# Minibinder design against a MYND-type domain-containing protein

Target, a MYND-type domain-containing protein: MACCSVCKKSEPGVSLKRCAKCLSGSYCSRECQKNDWKHHKKVCGKGSSASPQATASSGSPPKGLDQPIPDPFTRLDNRKYLHNRPEKDVYRLLIDCYRLRVEDMYKLEGEMMEDSLYSGAEDGLAGFQEFIAKMSAKKGLLPSWWTPEKQTECEEFGMNSPEQNLKSATDKAGIIEHYGDSQFPMQLRMLGEAVYGKAPGGGDGTAMRKMLASMEAGGMDGMATTMFDASRFR

Starting binder: HSLSLEEKIKELAKGFSYKEEESDGITTIRFYEDDGSLVMEVTIEGDMVTFYFPLNEVIWIVHKDNFKLIEEVIRFNI

Computed backbone of the complex, before any changes:
Amino acid sequence: MACCSVCKKSEPGVSLKRCAKCLSGSYCSRECQKNDWKHHKKVCGKGSSASPQATASSGSPPKGLDQPIPDPFTRLDNRKYLHNRPEKDVYRLLIDCYRLRVEDMYKLEGEMMEDSLYSGAEDGLAGFQEFIAKMSAKKGLLPSWWTPEKQTECEEFGMNSPEQNLKSATDKAGIIEHYGDSQFPMQLRMLGEAVYGKAPGGGDGTAMRKMLASMEAGGMDGMATTMFDASRFR
Amino acid sequence: HSLSLEEKIKELAKGFSYKEEESDGITTIRFYEDDGSLVMEVTIEGDMVTFYFPLNEVIWIVHKDNFKLIEEVIRFNI
């Protein structure tokens, strides 16, 4: 009969929960789940990632996009993050990448980006145009259909969109809520790194990006450095 | 002399207030938003550093000597 993996109590005396990520391990409480964390982390996801590329590429899409893509970190590493997407999804991502970068520079570094809401601009349009100019100078970041006409459409979208609006700021929490994906700020931060050549405050994310791309391909077994999904602690 | 690991972490997270405690050889540094929400918890025990990002729902465990990855974890998750 099903029982807690830690204390061995069983229904009906206790209510059992499974690990939300891999559906292995049964726990009667958060305390028991926390106590098993060191053991479970060694095996969590191995069975559920038996076909890593297919599983990773077909995972639940984030909300807030008309057509989410598989393997976002692989695409970031290949400079194809914005390719093969609906035009409106590209507009959404560009605007939110810019808005998050403005917020990050202010919140993390105390820097008010030129022509941004934090530097006293009435809206983000001029700062967004500078962002696109920087991106255009980086070969291959923008999709091949990008033209001055499409940039005008994107700017009009950003000035009138209730969700991706250049007249208002966003932050990490807003990005997570809008896209329904706790890793989405990391994606946009890595896209911003490709545009500006560095993370806010300097440095680069090359090691982390390549690690995450390898995890999408299923190649990170036996790592000395570990990342865990902590959603079950809620 | 060079900055300690704790000083380097505090500098990377300088946009946030923090509270630091030490008990039984374990150092814990908690970083907060202006509204009091926890944004990052760092636990240093022996040779390992654990980063917990509540909103991101992720834990990173990194060896203390791998400062490049420590920096990347903070910069891209905080």

All structures and outcomes here are computed predictions, not measurements, and real binding may differ.

Trial 1. V39P+P54G+F76Y+N77S. In the starting binder, the first parent, F76 nestles among target R189, M190 and M208. N77's backbone hydrogen-bonds to target K172, which V39 grazes, and P54 has no lasting contact. The variant ranks far lower. Y76 adds a hydrogen bond to target E193, but the binder shifts, possibly because proline in a strand and a more flexible loop disturb its fold.

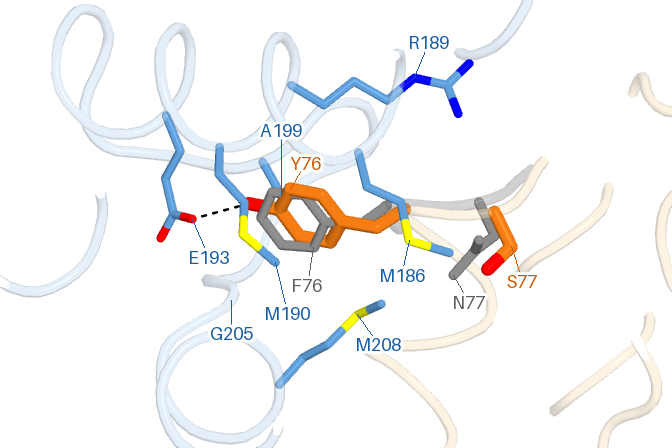
F76Y+N77S near target R189, E193 and M208, with old side chains gray, new ones orange and target residues blue. Each close-up shows one of several predicted models, with close polar atoms joined by dashes; the text counts only contacts that most of the models share.

Trial 2. E57K+N66S+E72L+V73L. Binder E57 lies near the like-charged target D229, and N66 brushes target T225. In helix 2, E72 hydrogen-bonds to the backbone of target A207 and M208, and V73 leans on the latter. This ranks far lower. Leucine cannot make E72's side-chain hydrogen bonds and L73 only grazes the methionine, which probably loosens the helix's hold.

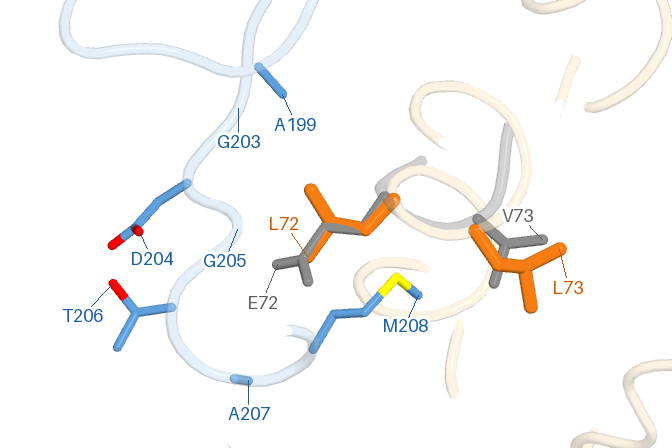
E72L+V73L beside target D204, G205, A207 and M208.

Trial 3. F16W+E57I+W60Q+F76W. Binder F16 rests on target K107 and L108, E57 pairs with target A230's backbone, and W60 and F76 share target M208. The result ranks far below the parent, with no reliable placement. Lost nonpolar surface at 60 or crowding at 76 could be responsible.

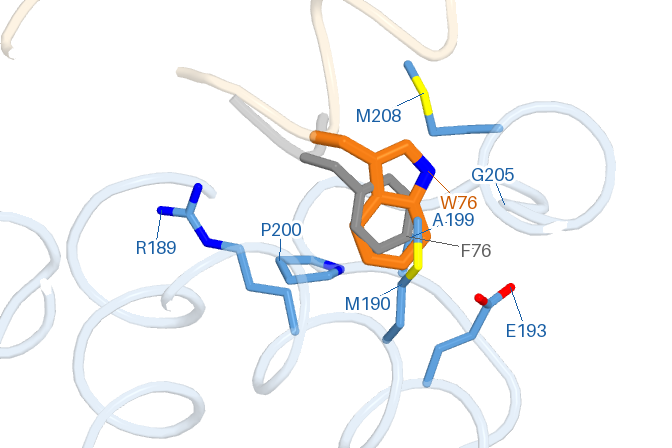
F76W among target R189, M190, E193 and M208.

Trial 4. K14R+Y52M+E57N+K68S. Binder K14 and K68 form salt bridges with target E109 and D204 respectively, while Y52 and E57 meet target A230. The design ranks far lower. R14 keeps its bridge and N57 its backbone pairing, but M52 and S68 lose touch with the target, so several small losses may add up.

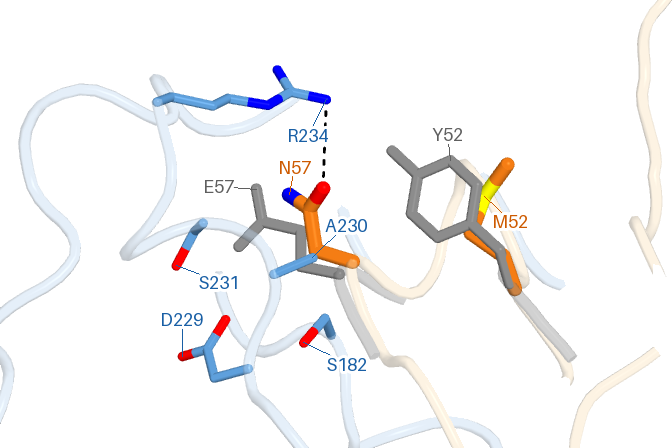
E57N+Y52M near target D229, A230 and S231.

Trial 5. F16E+V58I+F76L+I78M. Binder F16 and I78 touch target L108, V58 touches target M227, and F76 sits against target M190 and M208. The ranking falls far lower, and the binder's position is uncertain. Removing two aromatic rings from nonpolar contacts is a plausible cause.

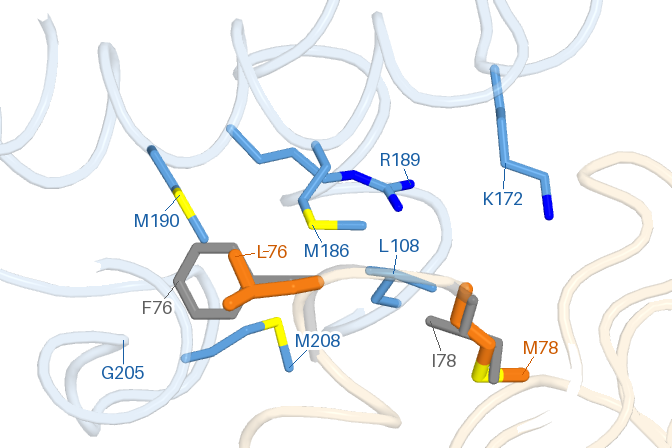
F76L+I78M overlaid on the parent's pose, with target L108, R189, M190 and M208.

Trial 6. F16M+E57R+I59S+L69R. Binder F16 contacts target L108, and L69 contacts target M211 and T225. In strand 5, E57 and I59 pair with target A230 and F228. This combination ranks far lower and yields no dependable complex. Serine and arginine probably suit the greasy surroundings of 59 and 69 poorly.

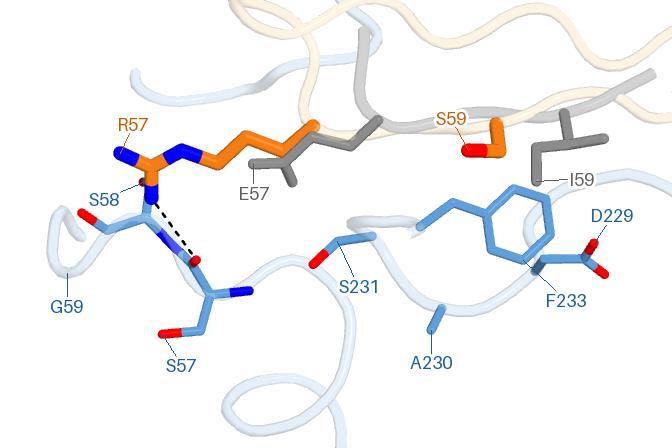
I59S+E57R with target D229, A230, S231 and F233.

Trial 7. F16V+L55F+E57Q+I78M. Binder L55 sits in a loop against target K172, A173 and I176. F16 and I78 share target L108, and E57 touches target S231. The variant places far lower. Its docking is unresolved, so contacts cannot explain why these fairly conservative replacements cost so much.

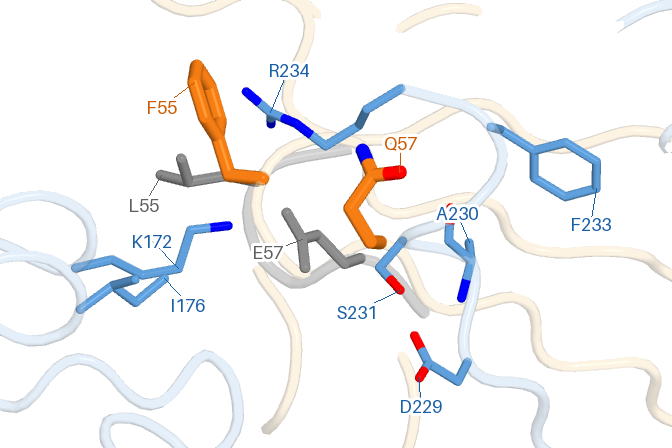
E57Q+L55F superimposed on the parent's pose, near target K172, I176, D229 and S231.

Trial 8. K14A+V39I+P54V+E57W. Binder K14 bridges to target E109 and E57 pairs with target A230, while V39 and P54 make little or no contact. It ranks far lower. W57 keeps the pairing and reaches target R234, but the salt bridge goes, as does binder R75's hydrogen bond to target P200. Scattered losses may outweigh the added packing.

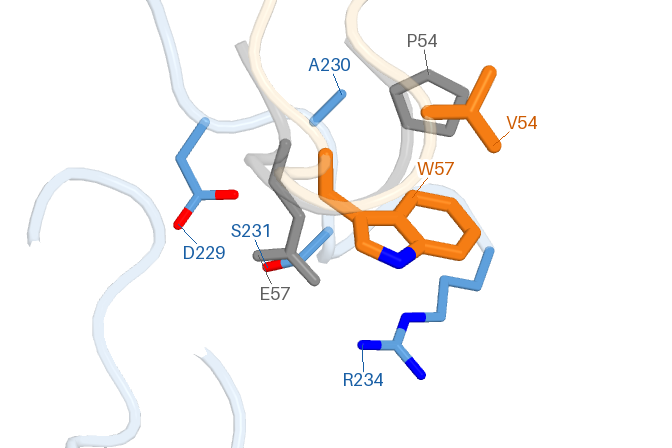
E57W+P54V with target D229, A230, S231 and R234.

Trial 9. E33L+E71M+F76Y+N77E. Binder E33 forms a salt bridge with target K107, and E71 skims target G203. The backbones of F76 and N77 bond to target R189 and K172. This ranks lower than the parent. Y76 and E77 gain hydrogen bonds to target E193 and Q183, apparently too little to offset losses that include the salt bridges of binder E33 and K14.

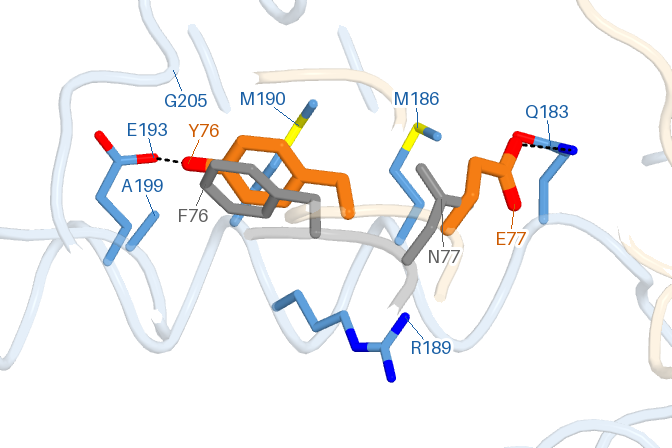
F76Y+N77E among target Q183, M186, R189 and E193.

Trial 10. L55E+E72W+R75F+I78Y. Binder L55 touches target I176, I78 touches target L108, and E72 bonds to target backbone. R75 bridges to target E109 and hydrogen-bonds to the backbone of target P200 and G202. The design ranks far lower, without a trustworthy pose. Aromatic rings at 72 and 75 likely cannot reproduce the polar grip along this glycine-rich target loop.

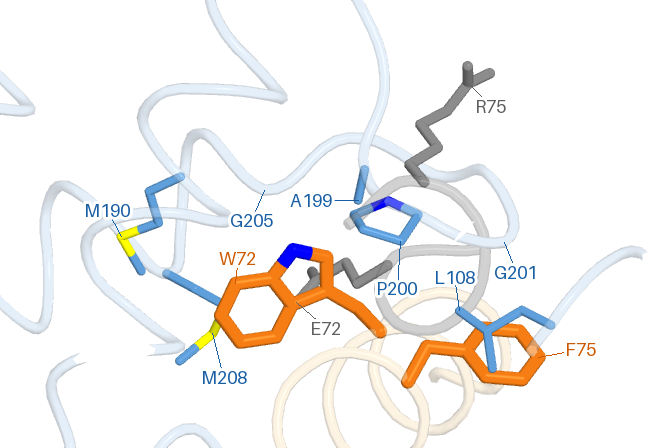
E72W+R75F beside target P200, G201, G205 and M208.

Trial 11. K68Y+E71D+E72L+V73S. All four positions lie in binder helix 2, facing the target stretch from G203 to M208. The outcome is a far lower rank. No arrangement is predicted with confidence, though E72L again removes a hydrogen-bonding side chain and V73S gives up nonpolar surface, and either could matter.

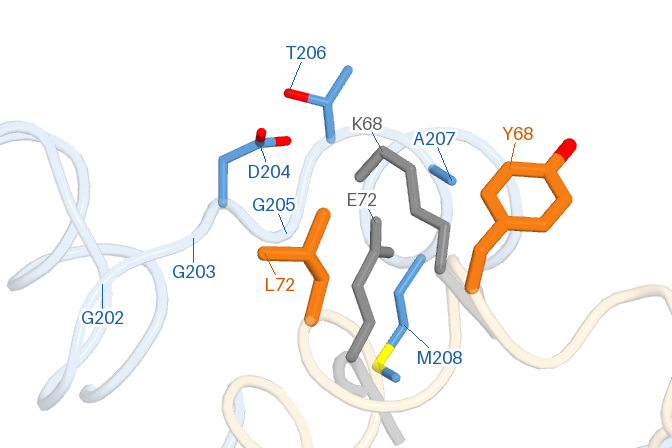
E72L+K68Y placed on the parent's pose, by target D204, A207 and M208.

Trial 12. M48E+E57K+W60F+I78R. Binder M48 has no stable contact, E57 neighbors target D229, W60 lies against target M208, M211 and M227, and I78 touches target L108. The variant ranks higher and becomes the parent. R78 still touches that leucine and adds a salt bridge to target E109 and a hydrogen bond to target P200's backbone. K57 meets target S182, F60 retains target M208, and E48 stays clear. Better charge matching may help, although no replacement is isolated and E57K also appeared in the lower-ranked trial 2.

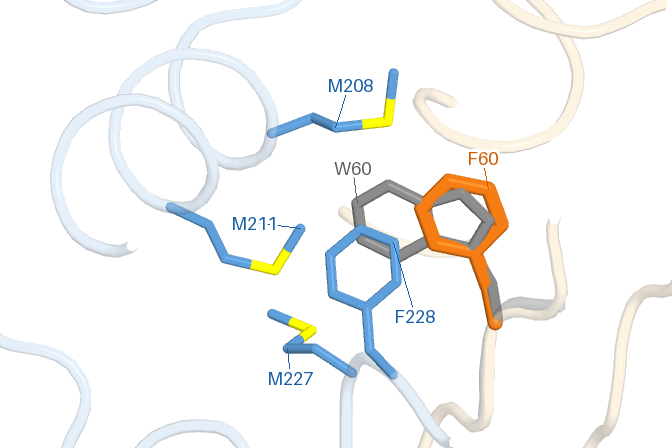
W60F near target M208, M211, M227 and F228, with the old binder overlaid on the new pose.

Trial 13. F16D+I61F+L69R+R78N. In the new parent, F16 touches target L108, I61 pairs with target M227, L69 contacts target M208 and M227, and R78 bridges to target E109. This ranks far lower, with no convincing placement. Charges at two nonpolar contacts and the loss of the terminal arginine are likely liabilities.

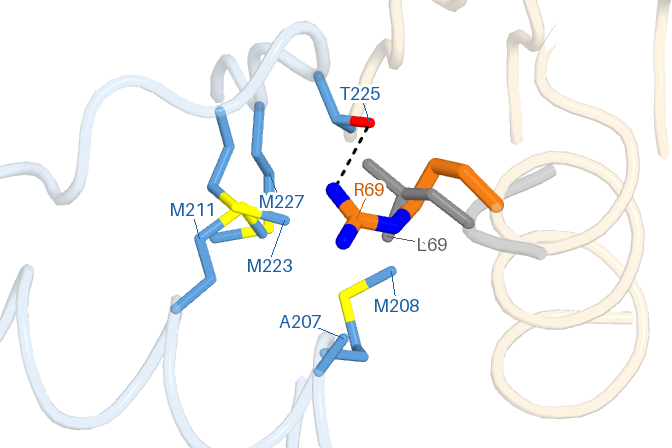
L69R among target A207, M208, M211 and M227.

Trial 14. D34Q+F60V+E72T+N77M. Binder D34 bonds to target K42's backbone, F60 and E72 both meet target M208, and N77 touches target M186. The design ranks far below the parent. The binder moves, V60 contacts target F228, M77 keeps its partners and Q34 disengages. T72 bonds to target D204's backbone instead of A207 and M208. Since binder positions 60 and 76 also leave target M208, a poorer hold there may explain the drop.

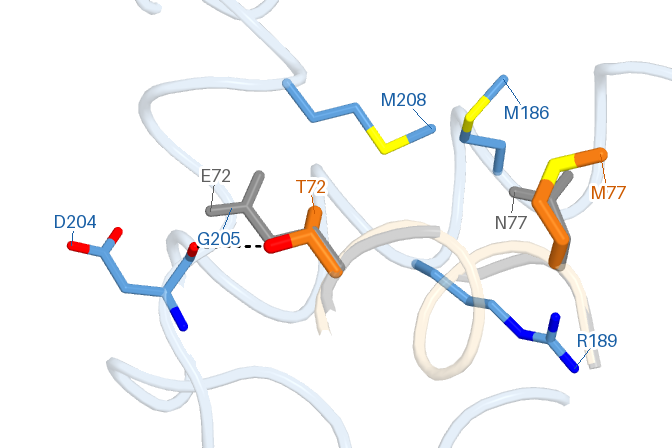
E72T+N77M near target M186, D204 and M208, with the parent superimposed on the new pose.

Trial 15. G15A+N66D+L69M+E72Q. Binder G15's backbone bonds to target K41, and N66 has no regular partner. L69 rests on target M208 and M227, while E72 sits close to the like-charged target D204. The variant ranks higher and is kept. In a shifted pose, A15 touches target L108, D66 meets target R234, and M69 spans target A207, M208 and A230. Q72 hydrogen-bonds to the backbone of target D204 and M208, plausibly keeping the anchor without the repulsion, though the gain belongs to the four replacements together.

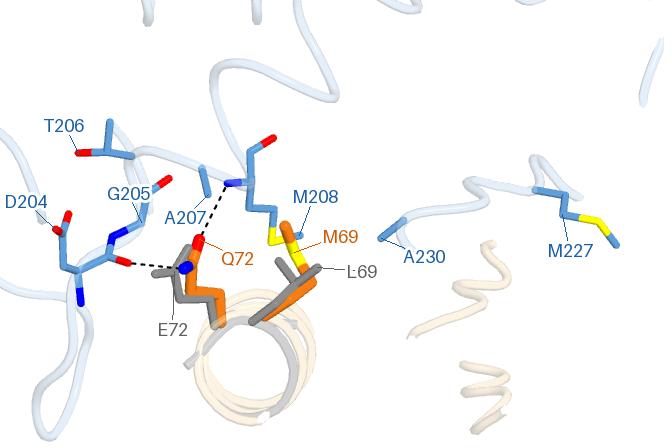
E72Q+L69M beside target D204, A207, M208 and A230.

The best design carries the replacements from trials 12 and 15, ranks far higher than the start and has a confidently predicted interface.

Final binder: HSLSLEEKIKELAKAFSYKEEESDGITTIRFYEDDGSLVMEVTIEGDEVTFYFPLNKVIFIVHKDDFKMIEQVIRFNR

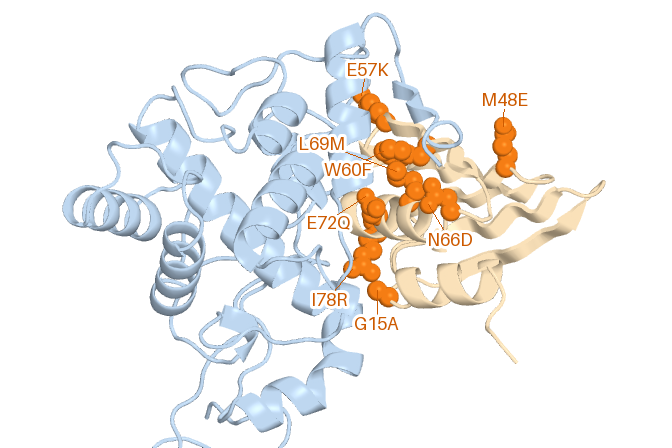
The final complex, with the target pale blue, the binder pale orange and side chains that differ from the start as orange spheres.

The predictions favor a binder that grips this target with a helix and a strand, although side-chain preferences are inferred from grouped replacements. Along binder helix 2 and the terminus, they favor methionine at 69, a neutral hydrogen-bonding glutamine at 72, and phenylalanine at 76 against target R189, M190 and M208. Arginines at 75 and 78 suit both target E109 and the backbone around target P200.

Binder strand 5 pairs with the target backbone around T226 to S231, in a register that varies between designs. The favored pattern is lysine at 57 followed by nonpolar residues at 58 to 61, with F60 against target M186, M208 and M211. Nonpolar binder loop residues complete the interface, with 15 and 16 on target L108 and 55 on target A173 and I176.

The predictions disfavor combinations that put charge at binder 16 or 69, make 59 or 60 polar, replace F76 or R75, or place a nonpolar or short side chain at 72. Extra hydrogen bonds or packing do not ensure a higher rank when existing contacts are lost along the way.